# Minibinder design against a DUF1918 domain-containing protein

The target is a DUF1918 domain-containing protein from Comamonadaceae, and the sequence used may cover just one domain.

Target sequence: MSFEKIRLRFGRSFRRGDRVICEGRPGTITGTTFPHVRVRFDGRQISVPCDPCELHVGAAPIATLSALVPQPS

The starting design is an 86-residue minibinder: DEEEEEEEEEGDEEFDDDEPNSLGPRSLAEYRAYIREALELIRMARMMIRATGGRPVYIMQLRYFRFVRRRLRRRKRRFKRRLAAQ

Predicted structure:
């Protein structure tokens, strides 16, 4: 599967149905066209190939107490 | 001599996982609207290719949106034939 290639190349695990944010726009992963990941943005019908390095997994704010700092180290 | 860019790019990757989570357009009006969206996305991708000097993500977008537009046109034809048969 092309998601496996994405995982091996970029070190990121994406799956169809994952909620992501790209450039501040939320969407849902619908597939891949290696080396890109296709995202259907909310409010749109046609998926858009995106650079995996610009995708942020973690859909809507899960724990909204601190949305900007996912890494508390 | 021959057609250029006649075929898909090499790389054998399918664009379409054939996995729309829902059924998509349910009327001719919706088909026309989706095809218009595809055309606008094609235009935007072409602009971004020029603006960025051919950044690969936008080249991929152009190819994908053209594929989607072709698929929508094909499905629209089938939908029209189903309406005519019913």
């Amino acid at each position: 599967m092309s998601f496996e290639k994405i995982r091996l190349r970029f070190g990121r695990s994406f799956r169809r149905g994952d909620r992501v944010i790209c450039e501040g726009r939320p969407g849902t992963i619908t597939g891949t066209t290696f080396p890109h990941v296709r995202v259907r943005f909310d409010g749109r019908q046609i998926s858009v190939p995106c650079d995996p390095c610009e995708l942020h997994v973690g859909a809507a704010p899960i724990a909204t107490l601190s949305a900007l700092v996912p890494q508390p180290s | 001599d021959e057609e250029e860019e006649e075929e898909e790019e090499e790389g054998d990757e399918e664009f379409d996982d054939d996995e729309p989570n829902s059924l998509g357009p349910r009327s001719l009006a919706e088909y026309r609207a989706y095809i218009r969206e595809a055309l606008e996305l094609i235009r935007m991708a072409r602009m971004m290719i020029r603006a960025t000097g051919g950044r690969p993500v936008y080249i991929m977008q152009l190819r994908y949106f053209r594929f989607v537009r072709r698929r929508l046109r094909r499905r629209k034809r089938r939908f029209k034939r189903r309406l005519a048969a019913q």

The site consists of strands and adjoining loops, with nonpolar target residues I46, V48 and P49 near H36 and R38. The binder's third helix covers this patch through V57, M60, Q61, Y64, F65 and V68. Its second helix meets target Q45 and I46, while F15 in its first helix reaches target T33 and R38.

All structures here are model-generated, and every effect on binding is predicted from them rather than measured. Each variant is built on and compared with the incumbent, the best design so far. Substitutions are always in the binder.

## 1. Positions 15 and 64

The variant with F to W at position 15 and Y to E at position 64 is thought to be less able to bind. F15's contacts with target T33 and R38 disappear. E64 forms a salt bridge with target R38 but gives up the ring's packing against R38, S47 and P49. The pose shifts, and new polar contacts elsewhere apparently fail to compensate.

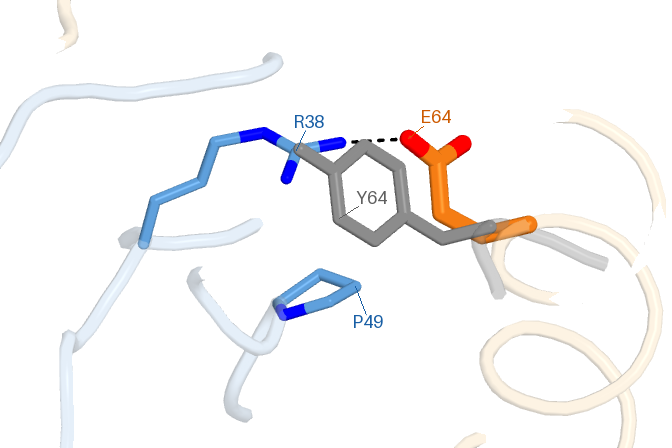
Y to E at position 64 near target R38 and P49, with the old binder laid onto the new pose (old side chain gray, new orange, target blue). Here and below, any dashes link polar atoms that lie close in one sampled model; some don't hold up in repeat predictions, and the text doesn't count them.

## 2. Positions 56 and 65

Given P to G at position 56 and F to W at position 65, the model expects greatly diminished binding. P56 only grazes target H36, whereas F65 rests on target I46, V48 and P49. No reliable pose emerges. Tryptophan may be too bulky here, or glycine may loosen the third helix.

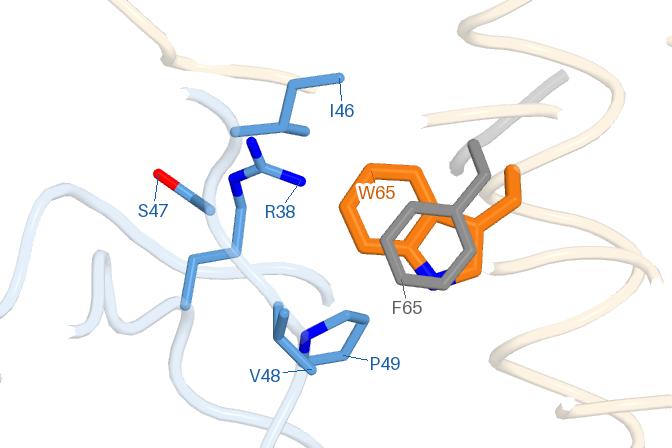
F to W at position 65, with target R38 and I46 through P49.

## 3. Positions 64 and 65

With Y to F at position 64 and F to H at position 65, predicted affinity rises. F64 keeps the packing on target R38 and P49, though not S47. H65 trades contact with target I46 and P49 for a hydrogen bond to the S47 backbone, while still touching V48. A small polar ring plausibly suits a spot where exposed backbone borders nonpolar side chains.

Elsewhere, binder D18 gains a hydrogen bond to target T30, and binder E37 and E40 engage target R44. Neither substitution can take sole credit, and both enter the new incumbent.

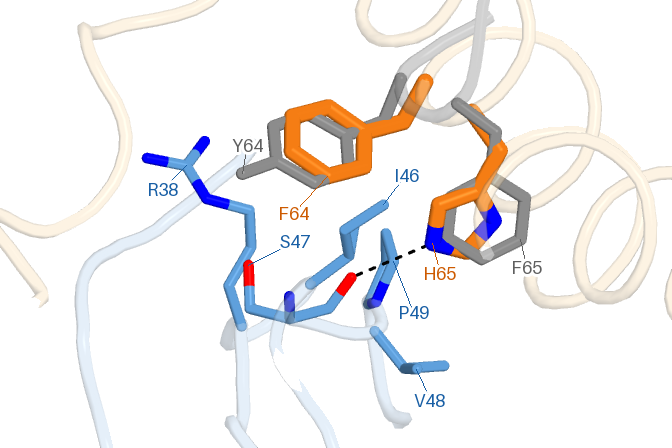
Y to F at position 64 and F to H at position 65, with target R38 and I46 through P49.

## 4. Positions 16, 38, 40 and 57

Once D to S at position 16, A to D at 38, E to A at 40 and V to K at 57 are introduced, the design is predicted to bind far more weakly. It has no dependable pose. Binder D16 and A38 make only marginal contacts, but alanine cannot keep E40's salt bridge to target R44. Lysine also puts charge where V57 nestles against target H36, C50 and D51. Either could contribute.

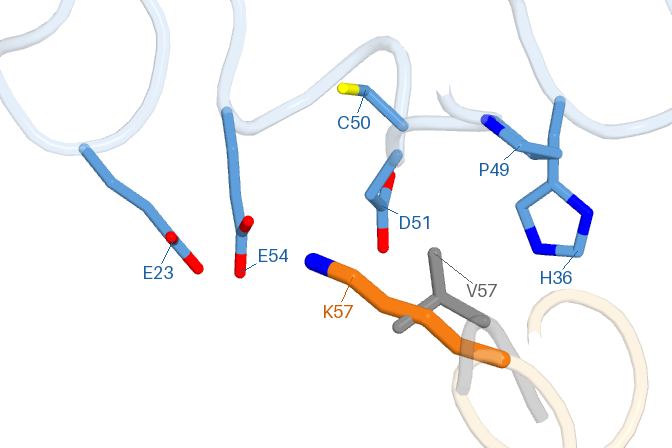
V to K at position 57, laid onto the earlier pose, near target H36, P49, C50 and D51.

## 5. Positions 13 and 25

There is reason to expect that E to K at position 13 with P to A at position 25 makes binding neither much stronger nor much weaker. Neither position touches the target steadily, before or after. Binder D17 and E19 take over D18's polar contacts with target R38 and T30, suggesting that neighboring acids can share this role. Binder Y34 loses its hydrogen bond to target Q45.

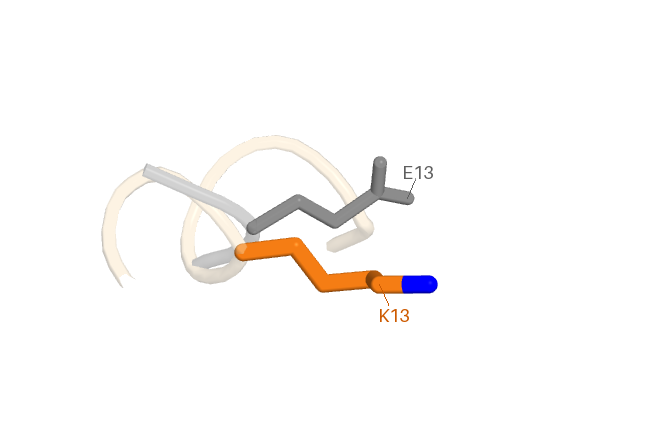
E to K at position 13, with no target residue close enough to draw.

## 6. Positions 61 and 64

Predicted binding with Q to R at position 61 and F to L at position 64 worsens sharply. The model cannot place this variant with confidence. In the incumbent, Q61 lies against target V48 and P49 and hydrogen-bonds to the P49 backbone, while F64 covers R38 and P49. Leucine lacks the flat face that suits arginine and proline, though the longer side chain at 61 could also matter.

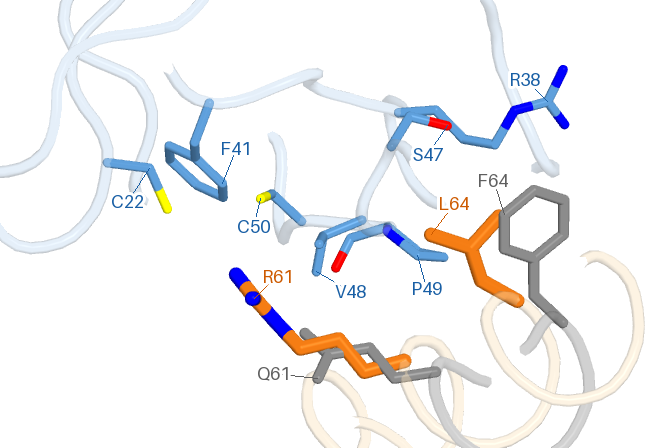
Q to R at position 61 and F to L at position 64, laid onto the earlier pose, near target R38, V48 and P49.

## 7. Positions 41 and 64

The variant with L to H at position 41 and F to L at position 64 is thought to be much less able to bind. Again no convincing pose forms. Histidine replaces the leucine's nonpolar contact with target I46, and the ring over target R38 and P49 is gone. The repeat casts suspicion on L64 without isolating it.

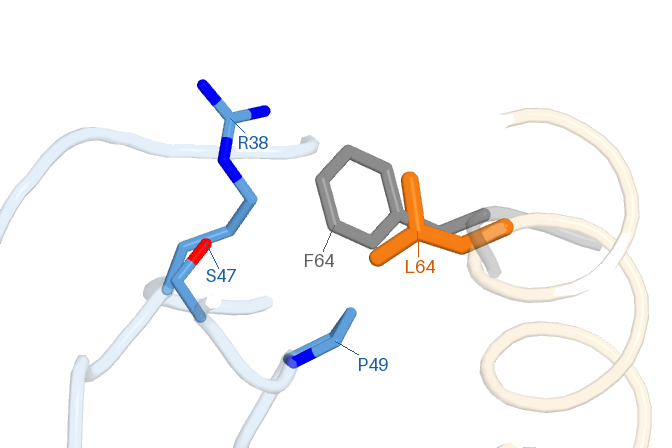
F to L at position 64, laid onto the earlier pose, with target R38, S47 and P49.

## 8. Positions 5 and 22

Given E to D at position 5 and S to A at position 22, the model expects essentially unaltered binding. Both are loop positions without lasting target contact in either form. Binder R55 gains salt bridges to target D51 and E54, and binder D18 loses its hydrogen bond to target T30, with no clear net benefit.

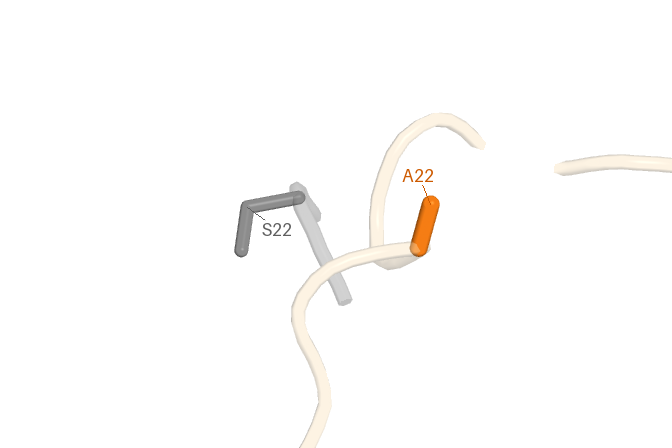
S to A at position 22, with no target residue within drawing range.

## 9. Positions 17, 34, 40 and 60

With D to Q at position 17, Y to Q at 34, E to W at 40 and M to R at 60, predicted affinity falls steeply. All four originals touch the target: D17 at R38 through a backbone hydrogen bond, Y34 at Q45, E40 at R44, and M60 at T33, H36 and P49. No pose is well supported. Losing the acid at 40 and crowding a charge into methionine's place are both plausible causes.

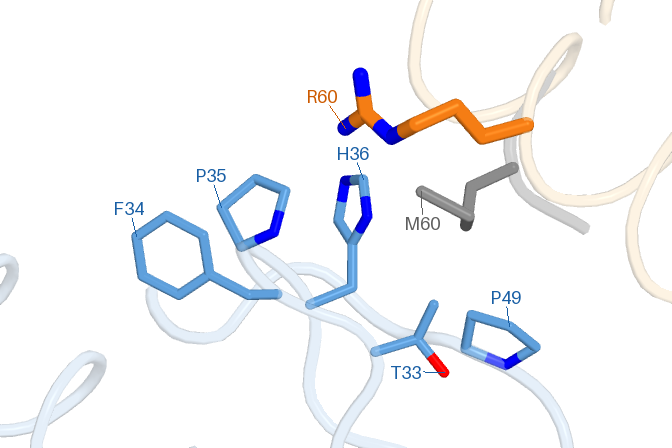
M to R at position 60, laid onto the earlier pose, with target T33 through H36 and P49.

## 10. Positions 20, 21, 41 and 72

Once P to A at position 20, N to D at 21, L to F at 41 and L to M at 72 are introduced, the design becomes a far weaker binder in the model. F41 leans on target R44 instead of I46. Positions 21 and 72 lose faint contacts with target R40 and I46, and position 20 still makes none. Binder D18 also releases target T30 and R38. Poorer coverage of I46 may explain part of the drop.

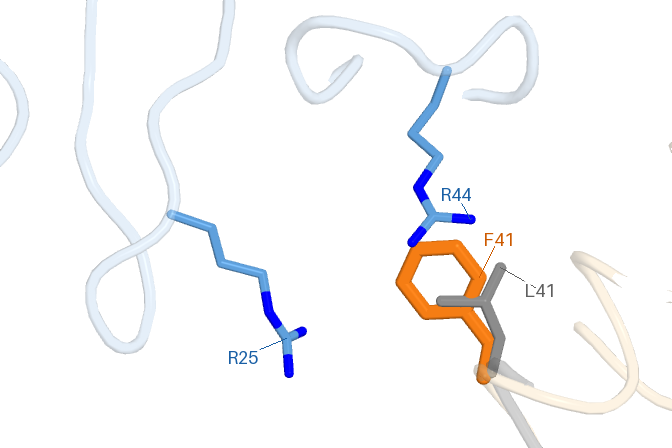
L to F at position 41 near target R25 and R44, with the old binder laid onto the new pose.

## 11. Positions 17, 41, 61 and 65

There is reason to expect weaker binding from D to N at position 17, L to F at 41, Q to R at 61 and H to N at 65. F41 again leaves target I46, now for R44 and V48. N65 loses the hydrogen bond to the target S47 backbone and most of histidine's packing, and N17 merely brushes target R38.

R61 keeps glutamine's contacts and adds a salt bridge to target E23. Arginine can evidently fit here, which points further toward L64 as the problem in variant 6.

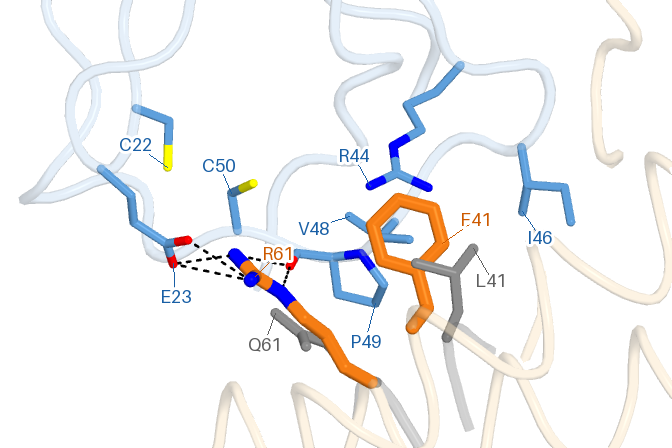
Q to R at position 61 and L to F at position 41, near target E23, R44, I46, V48 and P49.

## 12. Positions 16 and 34

Predicted binding with D to N at position 16 and Y to N at position 34 roughly holds. N16 drops slight contacts with target T32 and R38. N34 still touches target Q45 but lacks tyrosine's hydrogen bond, so that bond and the ring seem dispensable. Binder D18 loses its links to target T30 and R38, while binder R55 pairs with target D51.

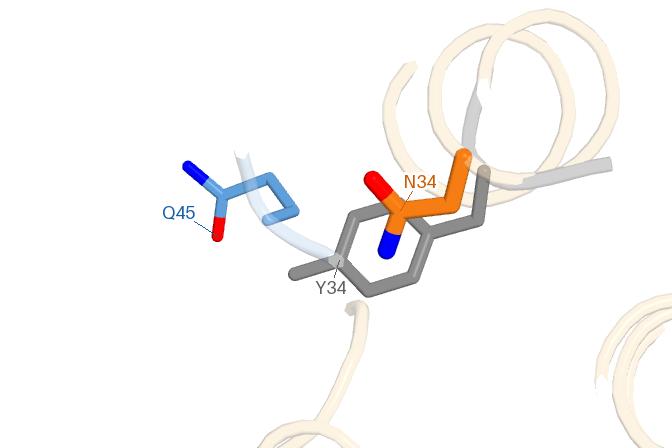
Y to N at position 34, beside target Q45.

## 13. Positions 34, 37, 41 and 60

The variant with Y to H at position 34, E to I at 37, L to E at 41 and M to Q at 60 is thought to be far less able to bind. Its placement is uncertain. E37 lies along target R44 through I46 and hydrogen-bonds to the Q45 and I46 backbone, which an isoleucine side chain cannot do. E41 brings charge toward target I46, and Q60 makes the contact with target T33, H36 and P49 more polar. These seem likelier causes than the change beside target Q45 at position 34.

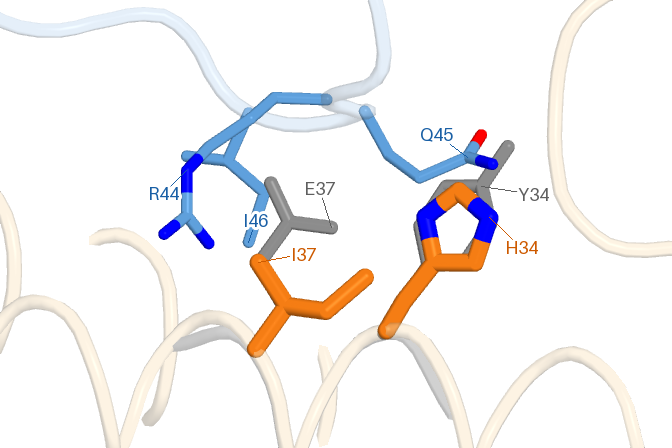
E to I at position 37 and Y to H at position 34, laid onto the earlier pose, with target R44, Q45 and I46.

## 14. Positions 1, 6, 79 and 80

Given D to N at position 1, E to D at 6, F to L at 79 and K to R at 80, the model expects improved binding. None of these positions, near the chain's two ends, contacts the target steadily before or after. The only added contact is binder D18 packing against target T30, so the interface does little to explain the gain. All four substitutions join the new incumbent.

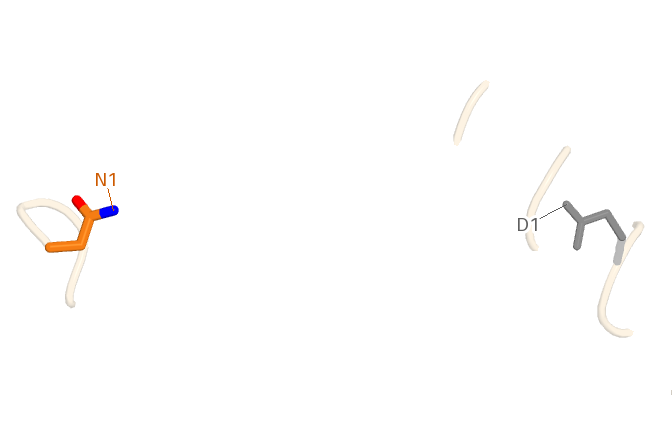
D to N at position 1, with the old binder laid onto the new pose and no target residue near enough to draw.

## 15. Positions 22 and 25

With S to A at position 22 and P to A at position 25, predicted affinity falls. Both loop positions remain without steady target contact. Binder D18 yields target T30 and R38 to binder E19, which also reaches the target S47 backbone, and binder Y34 loses its hydrogen bond to target Q45. Variant 5 tolerates a similar exchange, so the cause is unclear. Each substitution appears earlier in a neutral variant, suggesting that context matters.

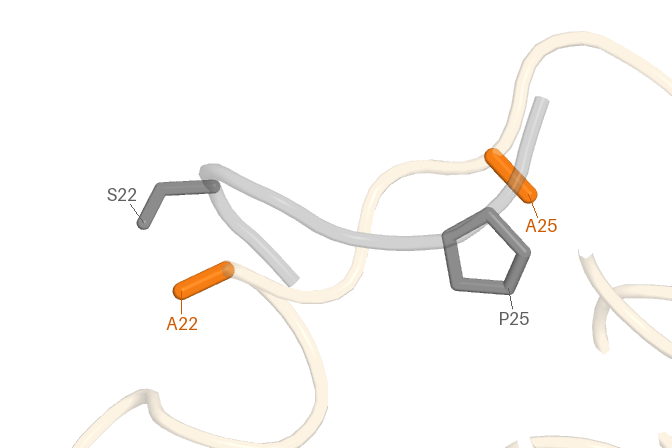
S to A at position 22 and P to A at position 25, with no target residue close enough to draw.

## 16. Positions 7, 37, 56 and 64

Once E to D at position 7, E to K at 37, P to H at 56 and F to Y at 64 are introduced, the design is predicted to be a much weaker binder. No trustworthy pose results. E7 has no steady contact, P56 only skims target H36, and tyrosine already fits against target R38 and P49 in the starting design. K37 is the leading suspect, since it puts a positive charge beside target R44 and replaces an acceptor for the Q45 and I46 backbone.

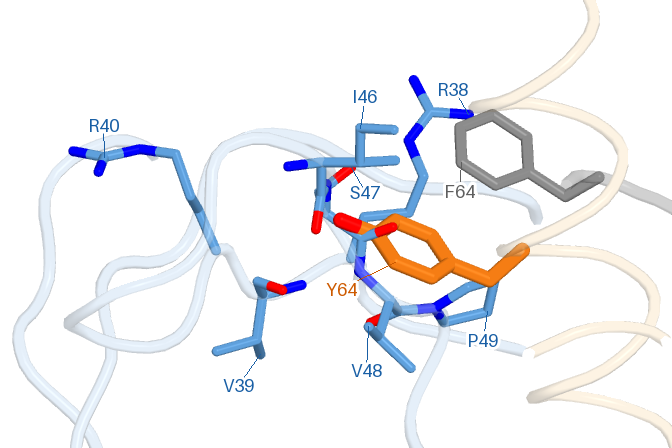
F to Y at position 64, laid onto the earlier pose, near target R38, S47 and P49.

## The final design

The best design is variant 14, which combines F64 and H65 with N1, D6, L79 and R80. It is predicted to bind far better than the start, with a confidently modelled interface.

Final sequence: NEEEEDEEEEGDEEFDDDEPNSLGPRSLAEYRAYIREALELIRMARMMIRATGGRPVYIMQLRFHRFVRRRLRRRKRRLRRRLAAQ

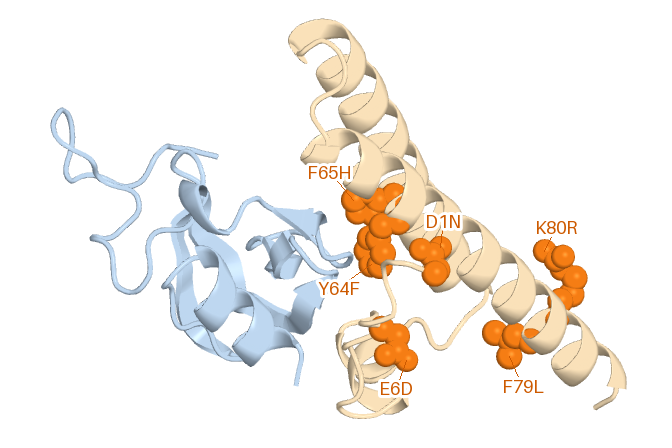
The final complex, with the target pale blue, the binder pale orange, and side chains that differ from the start as orange spheres.

## What the predictions favor

Every variant changes several residues, so preferences at single positions remain inferences. The predictions favor a third helix that covers the target's nonpolar patch: binder V57 and M60 against target H36 and its neighbors, an aromatic ring at 64 over target R38 and P49, and V68 joining L41 on target I46.

They also favor polar side chains that meet exposed target backbone: binder E37 at Q45 and I46, Q61 at P49, and H65 at S47. Binder E40 complements target R44, and an acid around position 18 usually pairs with target R38. Position 34 appears more forgiving.

The changes to avoid, on this evidence, are leucine or glutamate at 64, tryptophan or asparagine at 65, replacing L41, removing the acids at 37 or 40, and adding charge at 57 or 60. Extra salt bridges do not reliably improve predicted binding, and substitutions away from the interface can move it either way.